# A minibinder on the strands of a DUF4082 protein

The target is a DUF4082 domain-containing protein from Sphingomonas montanisoli, possibly a single domain of it: MQIDETYANFALLAKVTVTTDLVGVQIGAYLNVTGDTPIIAIRSETHFVAHQFTTRSGSSWSFFVQAFNADGTLASGADITCYVYDKPWALVGPFGYGLAVWDAAGALTFHSSRRYLRVEALLTGADYRTSLPAATYPAGRTYAVIPAKLIGTIDVDSVASGSIGEYINSFFMQILGFKFGATTLSGADCLAVEDVQTSTTPNIPEHYDYVDYAYLVVDVTHQ

The starting binder has 65 residues: SERVEEIARELKEELEAEYGEVVERIFPIRMNGHTLYFMIYIYDDLDFIYLYDDDGNELMEREVR

Structure prediction before any mutation:
């Protein structure tokens, strides 16, 4: 861990387990936090999990996380463990004896009583579909994933239904999901959005590849 | 919906003011008995993705290269 005024050390703001369900119109779970620049690491031992998006209003942040079955379909009732990290000055109250570091503006950048983000690996590549997560880690440690970007595809299509003037229109969004075993990380291509409808107006076929990937594996042992 | 059409116009105007001409693609989809709108705005290799419900609530926002 680097502890100098040039780089703020992200510290654990919250550890929360959320359970997926139908929330408004989507299956997933919202995690709402107040913070400066929060980032989220996610973990599940039972499901593939993904962080689809984040919205912000002032200091209020909303993370939406989803879980997926082994066949890549959305799962309701699934637990997702979330680790939220933020800049040290965003965290409520310390305090006791310890080493503290401030930047030139007087903002706290480190305190030895905090639990800090511990990056194990950064994984990048050109196409997640050819390099799904597949890693083994030492026993006795616990890990989570921070997806650094949206990793997935959007596929829009249309085919004739067999009836005159009728089409079967489809919209699929797939995203990279992450699942932990006892000592493993595995990934899957998960179906975050599936819409198949008949229509008298065909979709114009379109395809969007966001398949280059970047994610962090972080050590969350004892957090 | 009229609310979503207004939002789409506002988003395109904001993006075009910052970047320049963008391509707009809007996909109405059905999820759990509701209509949602995936909106993709394309400037060069930079895509801006939004998801709105029919009442005009923002559900998703992502920027992707």
């Amino acid at each position: 861990m680097q502890i100098d005024e040039t780089y703020a050390n992200f510290a654990l703001l919250a550890k929360v387990t959320v359970t997926t369900d139908l929330v408004g119109v989507q299956i997933g779970a919202y995690l709402n936090v107040t913070g400066d620049t929060p980032i989220i690491a996610i973990r599940s031992e039972t499901h593939f999990v993904a962080h689809q998006f984040t919205t912000r209003s002032g200091s209020s942040w909303s993370f939406f996380v989803q879980a997926f079955n082994a066949d890549g379909t959305l799962a309701s009732g699934a637990d997702i463990t979330c680790y939220v990290y933020d800049k040290p000055w965003a965290l409520v109250g310390p305090f006791g004896y310890g080493l503290a570091v401030w930047d030139a503006a007087g903002a706290l950048t480190f305190h030895s009583s905090r639990r800090y983000l511990r990056v194990e690996a950064l994984l990048t590549g050109a196409d997640y579909r050819t390099s799904l997560p597949a890693a083994t880690y030492p026993a006795g440690r616990t890990y989570a994933v921070i997806p650094a970007k949206l990793i997935g595809t959007i596929d829009v299509d249309s085919v004739a239904s067999g009836s005159i003037g009728e089409y079967i229109n489809s919209f699929f969004m797939q995203i990279l999901g992450f699942k932990f075993g006892a000592t493993t990380l595995s990934g899957a291509d998960c179906l975050a959005v599936e819409d198949v409808q008949t229509s008298t107006t065909p979709n114009i076929p379109e395809h969007y590849d966001y398949v280059d990937y970047a994610y962090l594996v972080v050590d969350v042992t004892h957090q | 919906s009229e609310r979503v059409e207004e939002i789409a116009r506002e988003l395109k105007e904001e993006l075009e003011a910052e970047y320049g001409e963008v391509v707009e693609r809007i996909f109405p989809i059905r999820m759990n008995g509701h209509t949602l709108y995936f909106m993709i705005y394309i400037y060069d290799d930079l895509d801006f993705i939004y998801l709105y419900d029919d009442d005009g609530n923002e559900l998703m926002e992502r920027e992707v290269r």

The site consists mostly of target strands, with the aromatic F53, F171, Y208 and Y210, and of loop residues such as V25 and L150. The binder faces it with four strands and a loop. All structures here are computed, and every effect on binding is a prediction drawn from them, not a measurement. Each trial mutates the template, the best binder so far, and is compared with it.

## The outer strands and the loop

Trial 1 makes E61->D in strand 4, where the glutamate only grazes target F53 and T54. Computed binding goes down. Aspartate still grazes T54, and such faint contacts do not explain the loss.

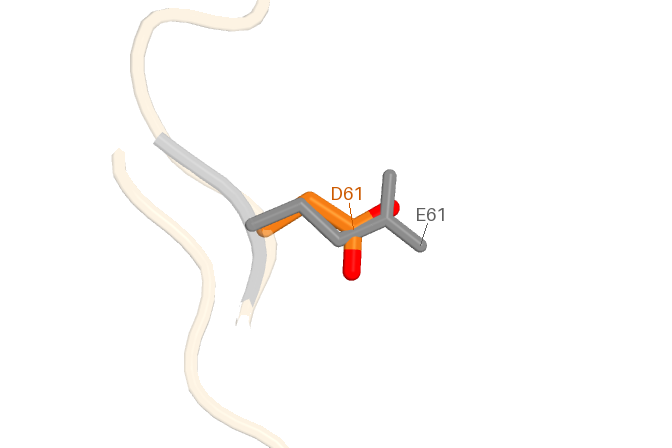
E61->D, with the old side chain gray and the new one orange; target residues, blue in these close-ups, are too distant to appear here. Throughout, dashed lines are the polar contacts of just the one model drawn; only those that persist from model to model count as bonds in the text.

In trial 2, R25->Y replaces a strand 1 arginine that forms a salt bridge with target E206. The modelled interaction gets much weaker. No reliable pose emerges, but the missing positive charge is a likely cause.

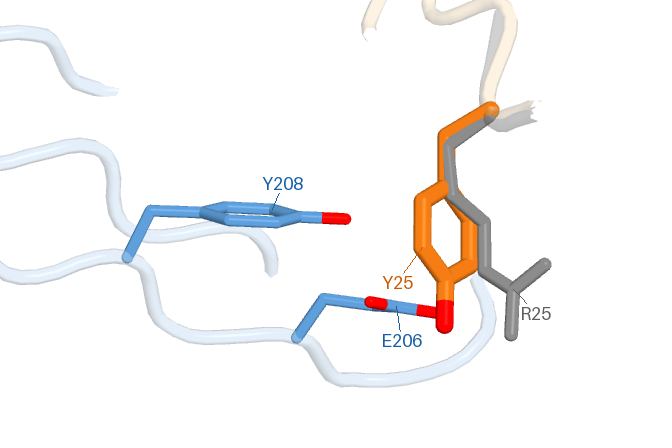
R25->Y, laid onto the template's pose, with target E206 and Y208.

Trial 3 is H34->R + R62->F. H34, in strand 2, rests on target V25, while R62, in strand 4, hydrogen-bonds to the target's Q52 backbone and lies against F53 and L150. The pair is predicted to be damaging, and its placement is uncertain. Phenylalanine cannot supply that bond, though either mutation could be responsible.

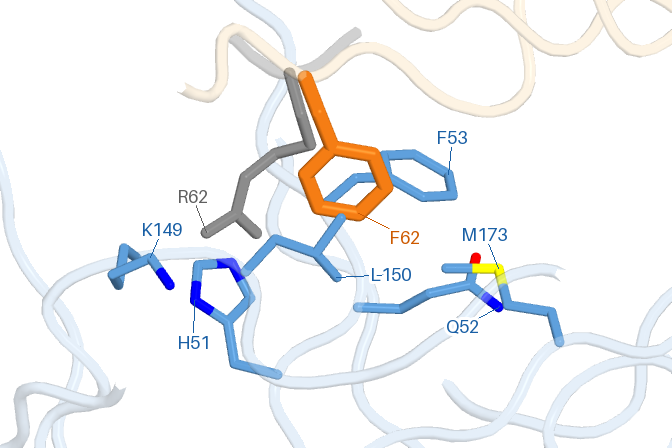
R62->F near target Q52, F53 and L150.

The loop residue N32 touches target L22 and hydrogen-bonds to the backbone of target V25. With N32->G, trial 4 comes out far behind in the prediction and lacks a dependable pose. Glycine probably leaves L22 uncovered and loosens the loop.

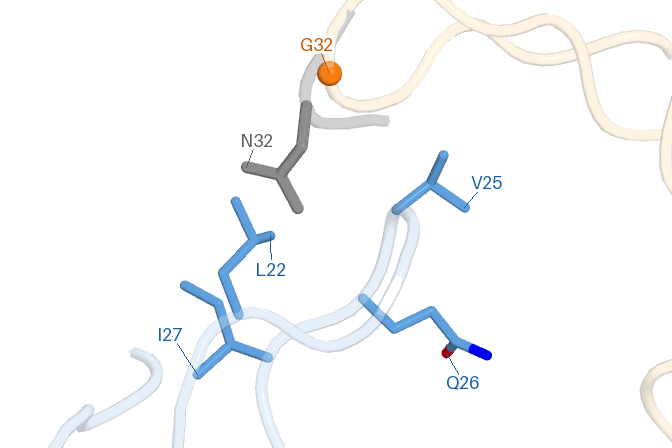
N32->G beside target L22 and V25.

## Facing target Y210 and V25

Trial 5 combines D47->S + L51->F in strand 3. D47 leans on target Y210 and hydrogen-bonds to it; L51 just brushes target Q26. Computed binding falls, and the binder cannot be placed with confidence. Serine may be too short or phenylalanine too bulky.

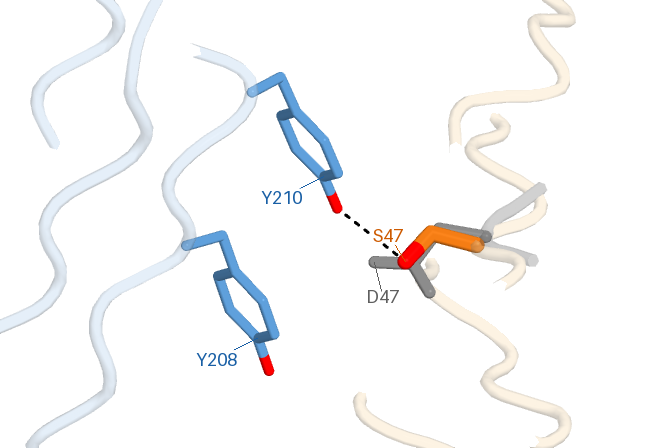
D47->S with target Y208 and Y210.

Trial 6 changes the same partner of target Y210 alone, with D47->H. This is predicted to be advantageous and becomes the template. Histidine retains the contact and hydrogen bond with Y210 and also reaches target Y208, suggesting that a polar ring suits these tyrosines.

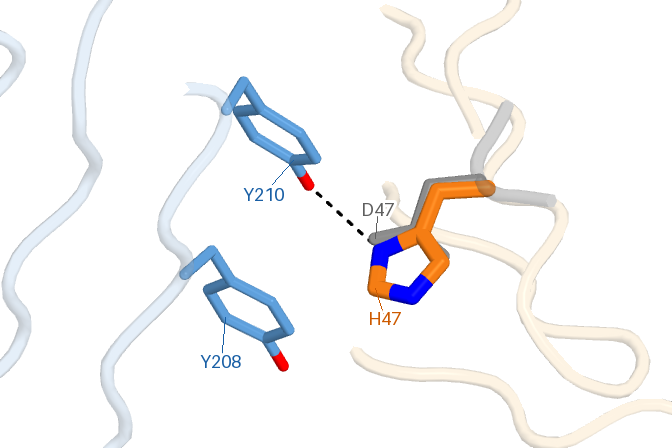
D47->H with target Y208 and Y210.

L36->F, in trial 7, alters a strand 2 leucine that sits against target V25. The modelled interaction weakens sharply. There is no trustworthy pose to inspect, but the ring may be too large for the space.

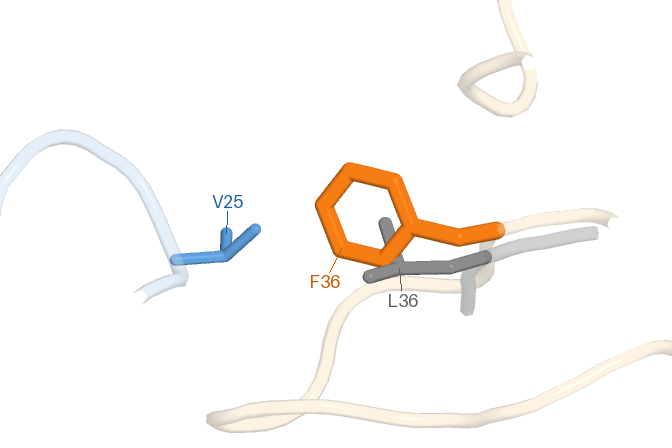
L36->F next to target V25.

## Around target Q26, Q52 and L150

Trial 8 pairs M31->L + R62->H. M31, in strand 1, lies against target Q26, and R62 meets the target's Q52 backbone, F53 and L150. The variant comes out far ahead in the prediction and is the new template. H62 preserves those contacts and adds a hydrogen bond to Q52. L31 only skims its target neighbors, while binder L59 gains a backbone hydrogen bond to target Q26. The new bonds plausibly help, but neither mutation can be credited alone.

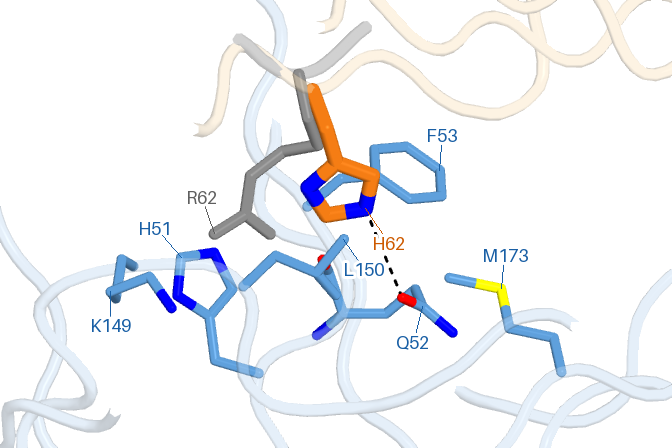
R62->H among target Q52, F53 and L150.

In trial 9, V64->T changes a strand 4 valine touching target L150 and Y210. It is predicted to be harmless, with no gain, so valine stays. Threonine loses L150 but holds Y210, perhaps because its shape resembles valine's.

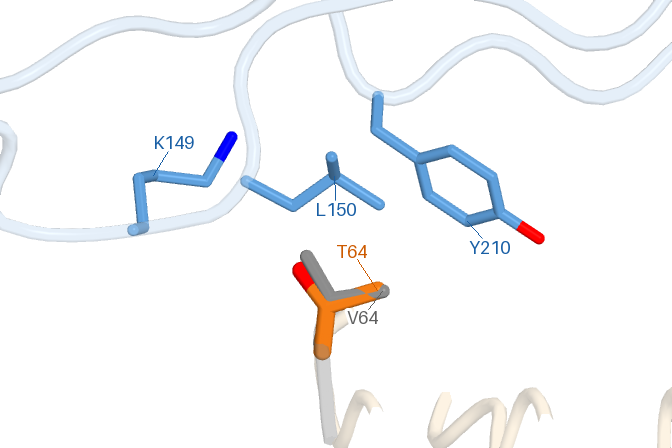
V64->T near target L150 and Y210.

Trial 10 repeats E61->D on the present template, where the glutamate still skims target F53 and T54. This time computed binding is about level, and the template stands. Aspartate grazes only F53; the contacts do not reveal why the outcome differs from trial 1.

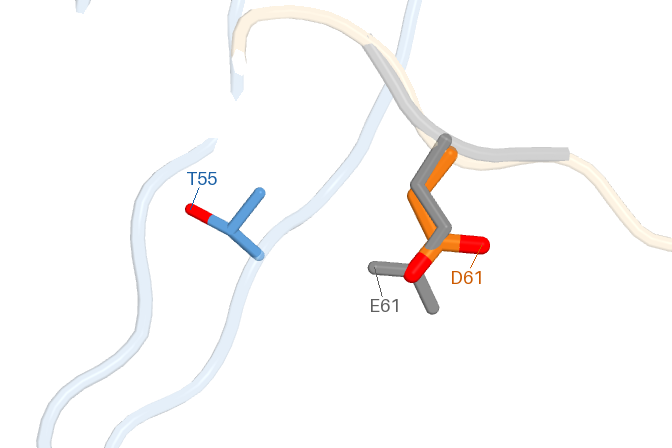
E61->D with target T55.

## The tyrosine patch and strand 4

I40, in strand 2, rests on target Y208. Trial 11 makes I40->Q, which is predicted to be very harmful. The pose is unresolved, but a polar amide is probably a poor replacement for hydrocarbon against this ring.

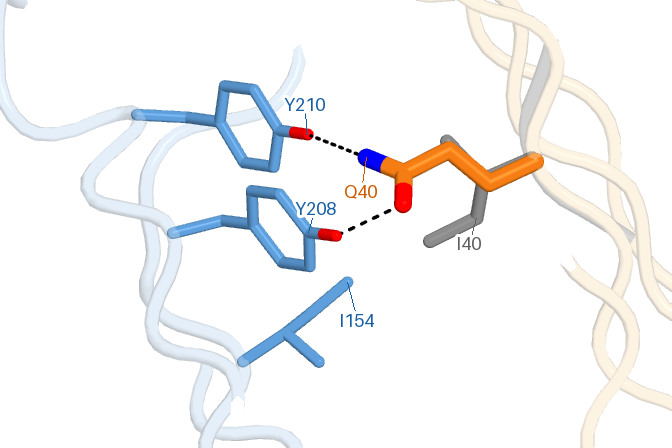
I40->Q near target I154, Y208 and Y210.

Trial 12 is R30->K + H47->F. In strand 1, R30 hydrogen-bonds through its backbone to target D195; H47 touches both target tyrosines and bonds to Y210. The modelled interaction gets weaker. K30 keeps its backbone bond, but F47 contacts only Y208. Despite added packing elsewhere, binder L59 loses its bond to target Q26 and H62 loses one to Q52. Letting go of Y210 may matter, though the mutations are not separated.

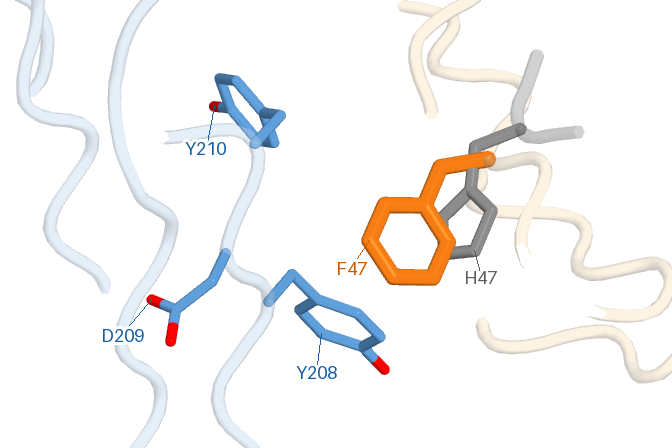
H47->F with target Y208 and Y210.

With E61->Y, trial 13 replaces the glutamate that brushes target F53 and T54. The change is predicted to be tolerated and is not carried forward. Tyrosine merely grazes F53, so this position seems peripheral.

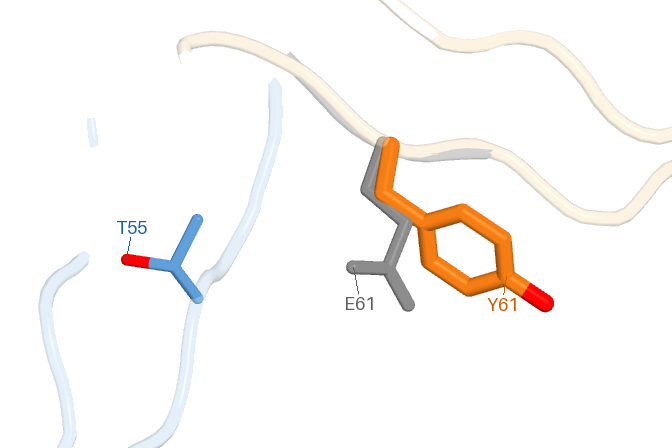
E61->Y with target T55.

Trial 14 makes M60->I in strand 4, where methionine contacts target Q52, F53 and M173. Computed binding goes down. Isoleucine keeps Q52 and F53 but misses M173, suggesting that methionine's flexible reach is useful.

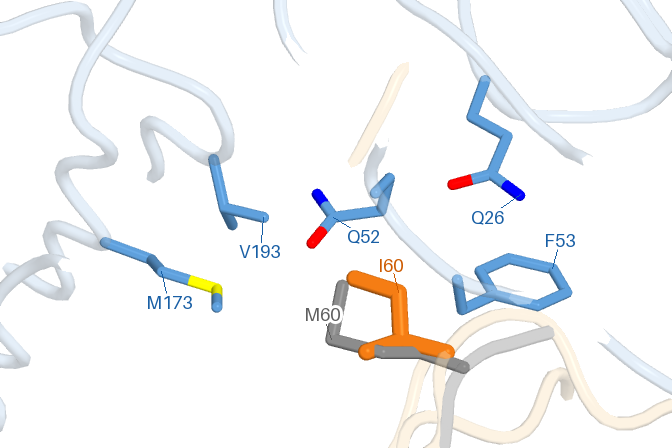
M60->I among target Q52, F53 and M173.

Trial 15 returns to the isoleucine on target Y208 with I40->T. It falls far behind in the prediction. Threonine touches Y208 and even hydrogen-bonds to it, but the L59 bond to target Q26 and an H62 bond to target Q52 disappear. Together with glutamine, this points to a need for a nonpolar side chain.

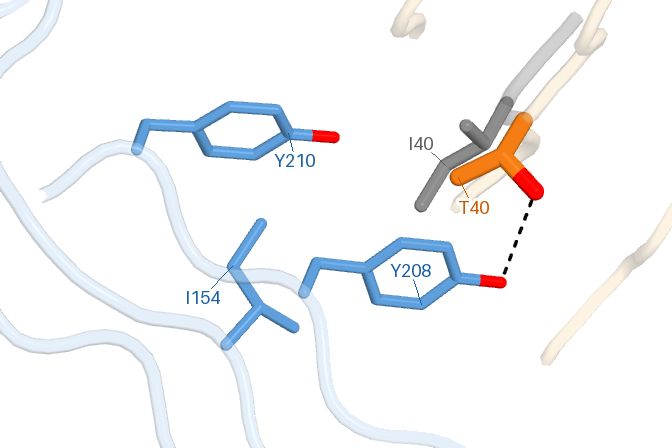
I40->T near target I154, Y208 and Y210.

## The target loops at V25 and L150

In trial 16, L36->V shortens the leucine lying on target V25. The modelled interaction gets stronger, and this variant becomes the template. Valine still touches V25, while binder F38 trades target V193 for I154 and binder F27 leaves target Y208. A compact residue that favors strands may let the sheet settle better, consistent with the result for phenylalanine.

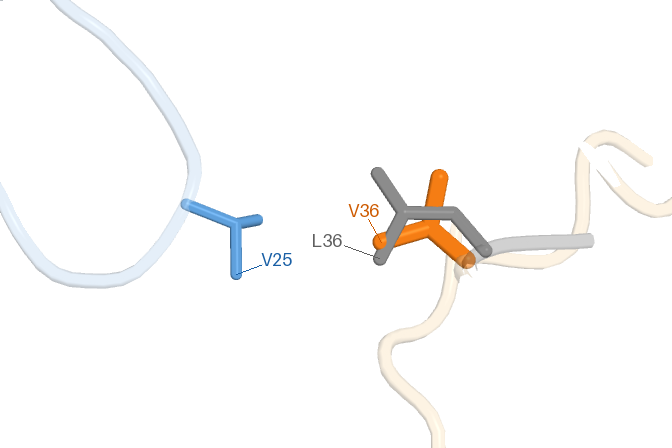
L36->V next to target V25.

V64->Q, in trial 17, replaces the valine against target L150 and Y210. It is predicted to be damaging. Glutamine retains both contacts and hydrogen-bonds to the L150 backbone, but binder H62 loses a bond to target Q52. The longer side chain may disturb that neighbor.

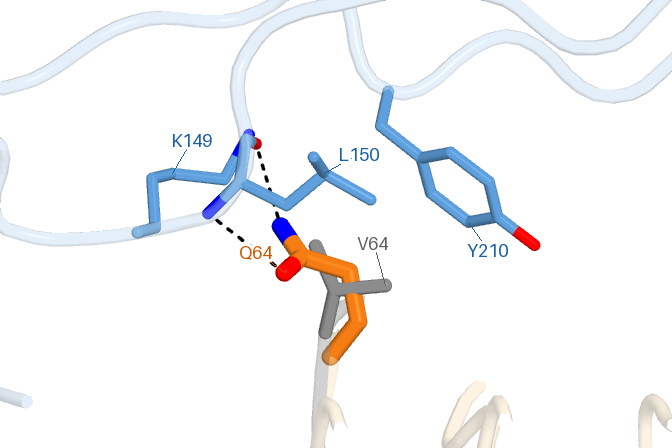
V64->Q near target L150 and Y210.

Trial 18 joins two loop mutations, N32->D + E58->Q. N32 touches target L22 and bonds to the V25 backbone; E58 skims target T55. Computed binding hardly moves, and the template is retained. Q58 still skims T55, and D32 loses the hydrogen bond but lies against L22 and V25. Set beside glycine, this suggests that filling the space matters more than the bond.

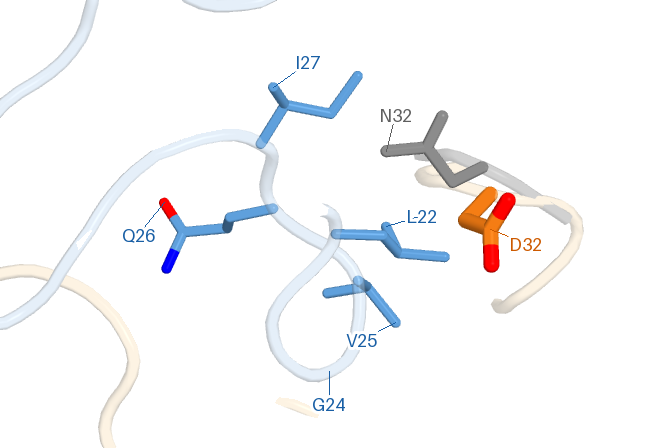
N32->D beside target L22 and V25.

## What the target wants

The best design carries M31->L + L36->V + D47->H + R62->H, has a confidently modelled interface, and comes out far ahead of the start in the prediction: SERVEEIARELKEELEAEYGEVVERIFPIRLNGHTVYFMIYIYDDLHFIYLYDDDGNELMEHEVR

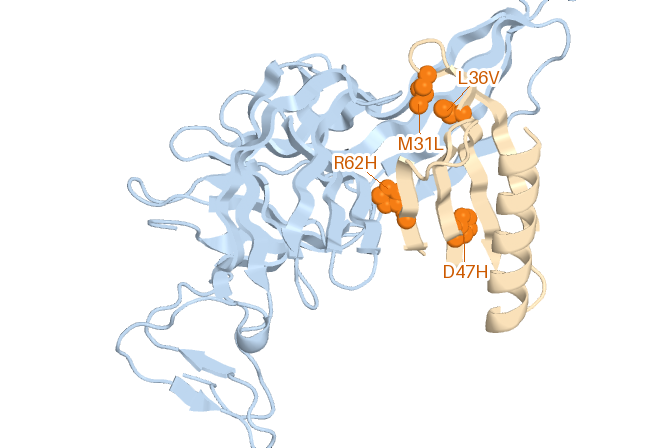
The final complex, with the target pale blue, the binder pale orange and the mutated side chains as orange spheres.

The predictions favor a nonpolar center. Binder I40 covers target Y208, M60 reaches target M173, and a compact V36 meets target V25. Binder F27, I29 and F38 gather around target F171, and I49 lies on target Y210, although these positions are never mutated.

Around that center, they favor specific polar partners: R25 for target E206, H47 for the target tyrosines, and H62 for target Q52, the last tested only together with L31. Backbone hydrogen bonds link binder R30 to target D195 and binder L59 to target Q26. Position 32 appears to need an asparagine-sized side chain and position 64 a small branched one, while position 61 offers no gain.

The predictions argue against polar residues at 40, a bulky ring at 36, glycine at 32, tyrosine at 25, isoleucine at 60 and glutamine at 64. As T40 and Q64 illustrate, a new hydrogen bond need not improve computed binding when existing ones are lost.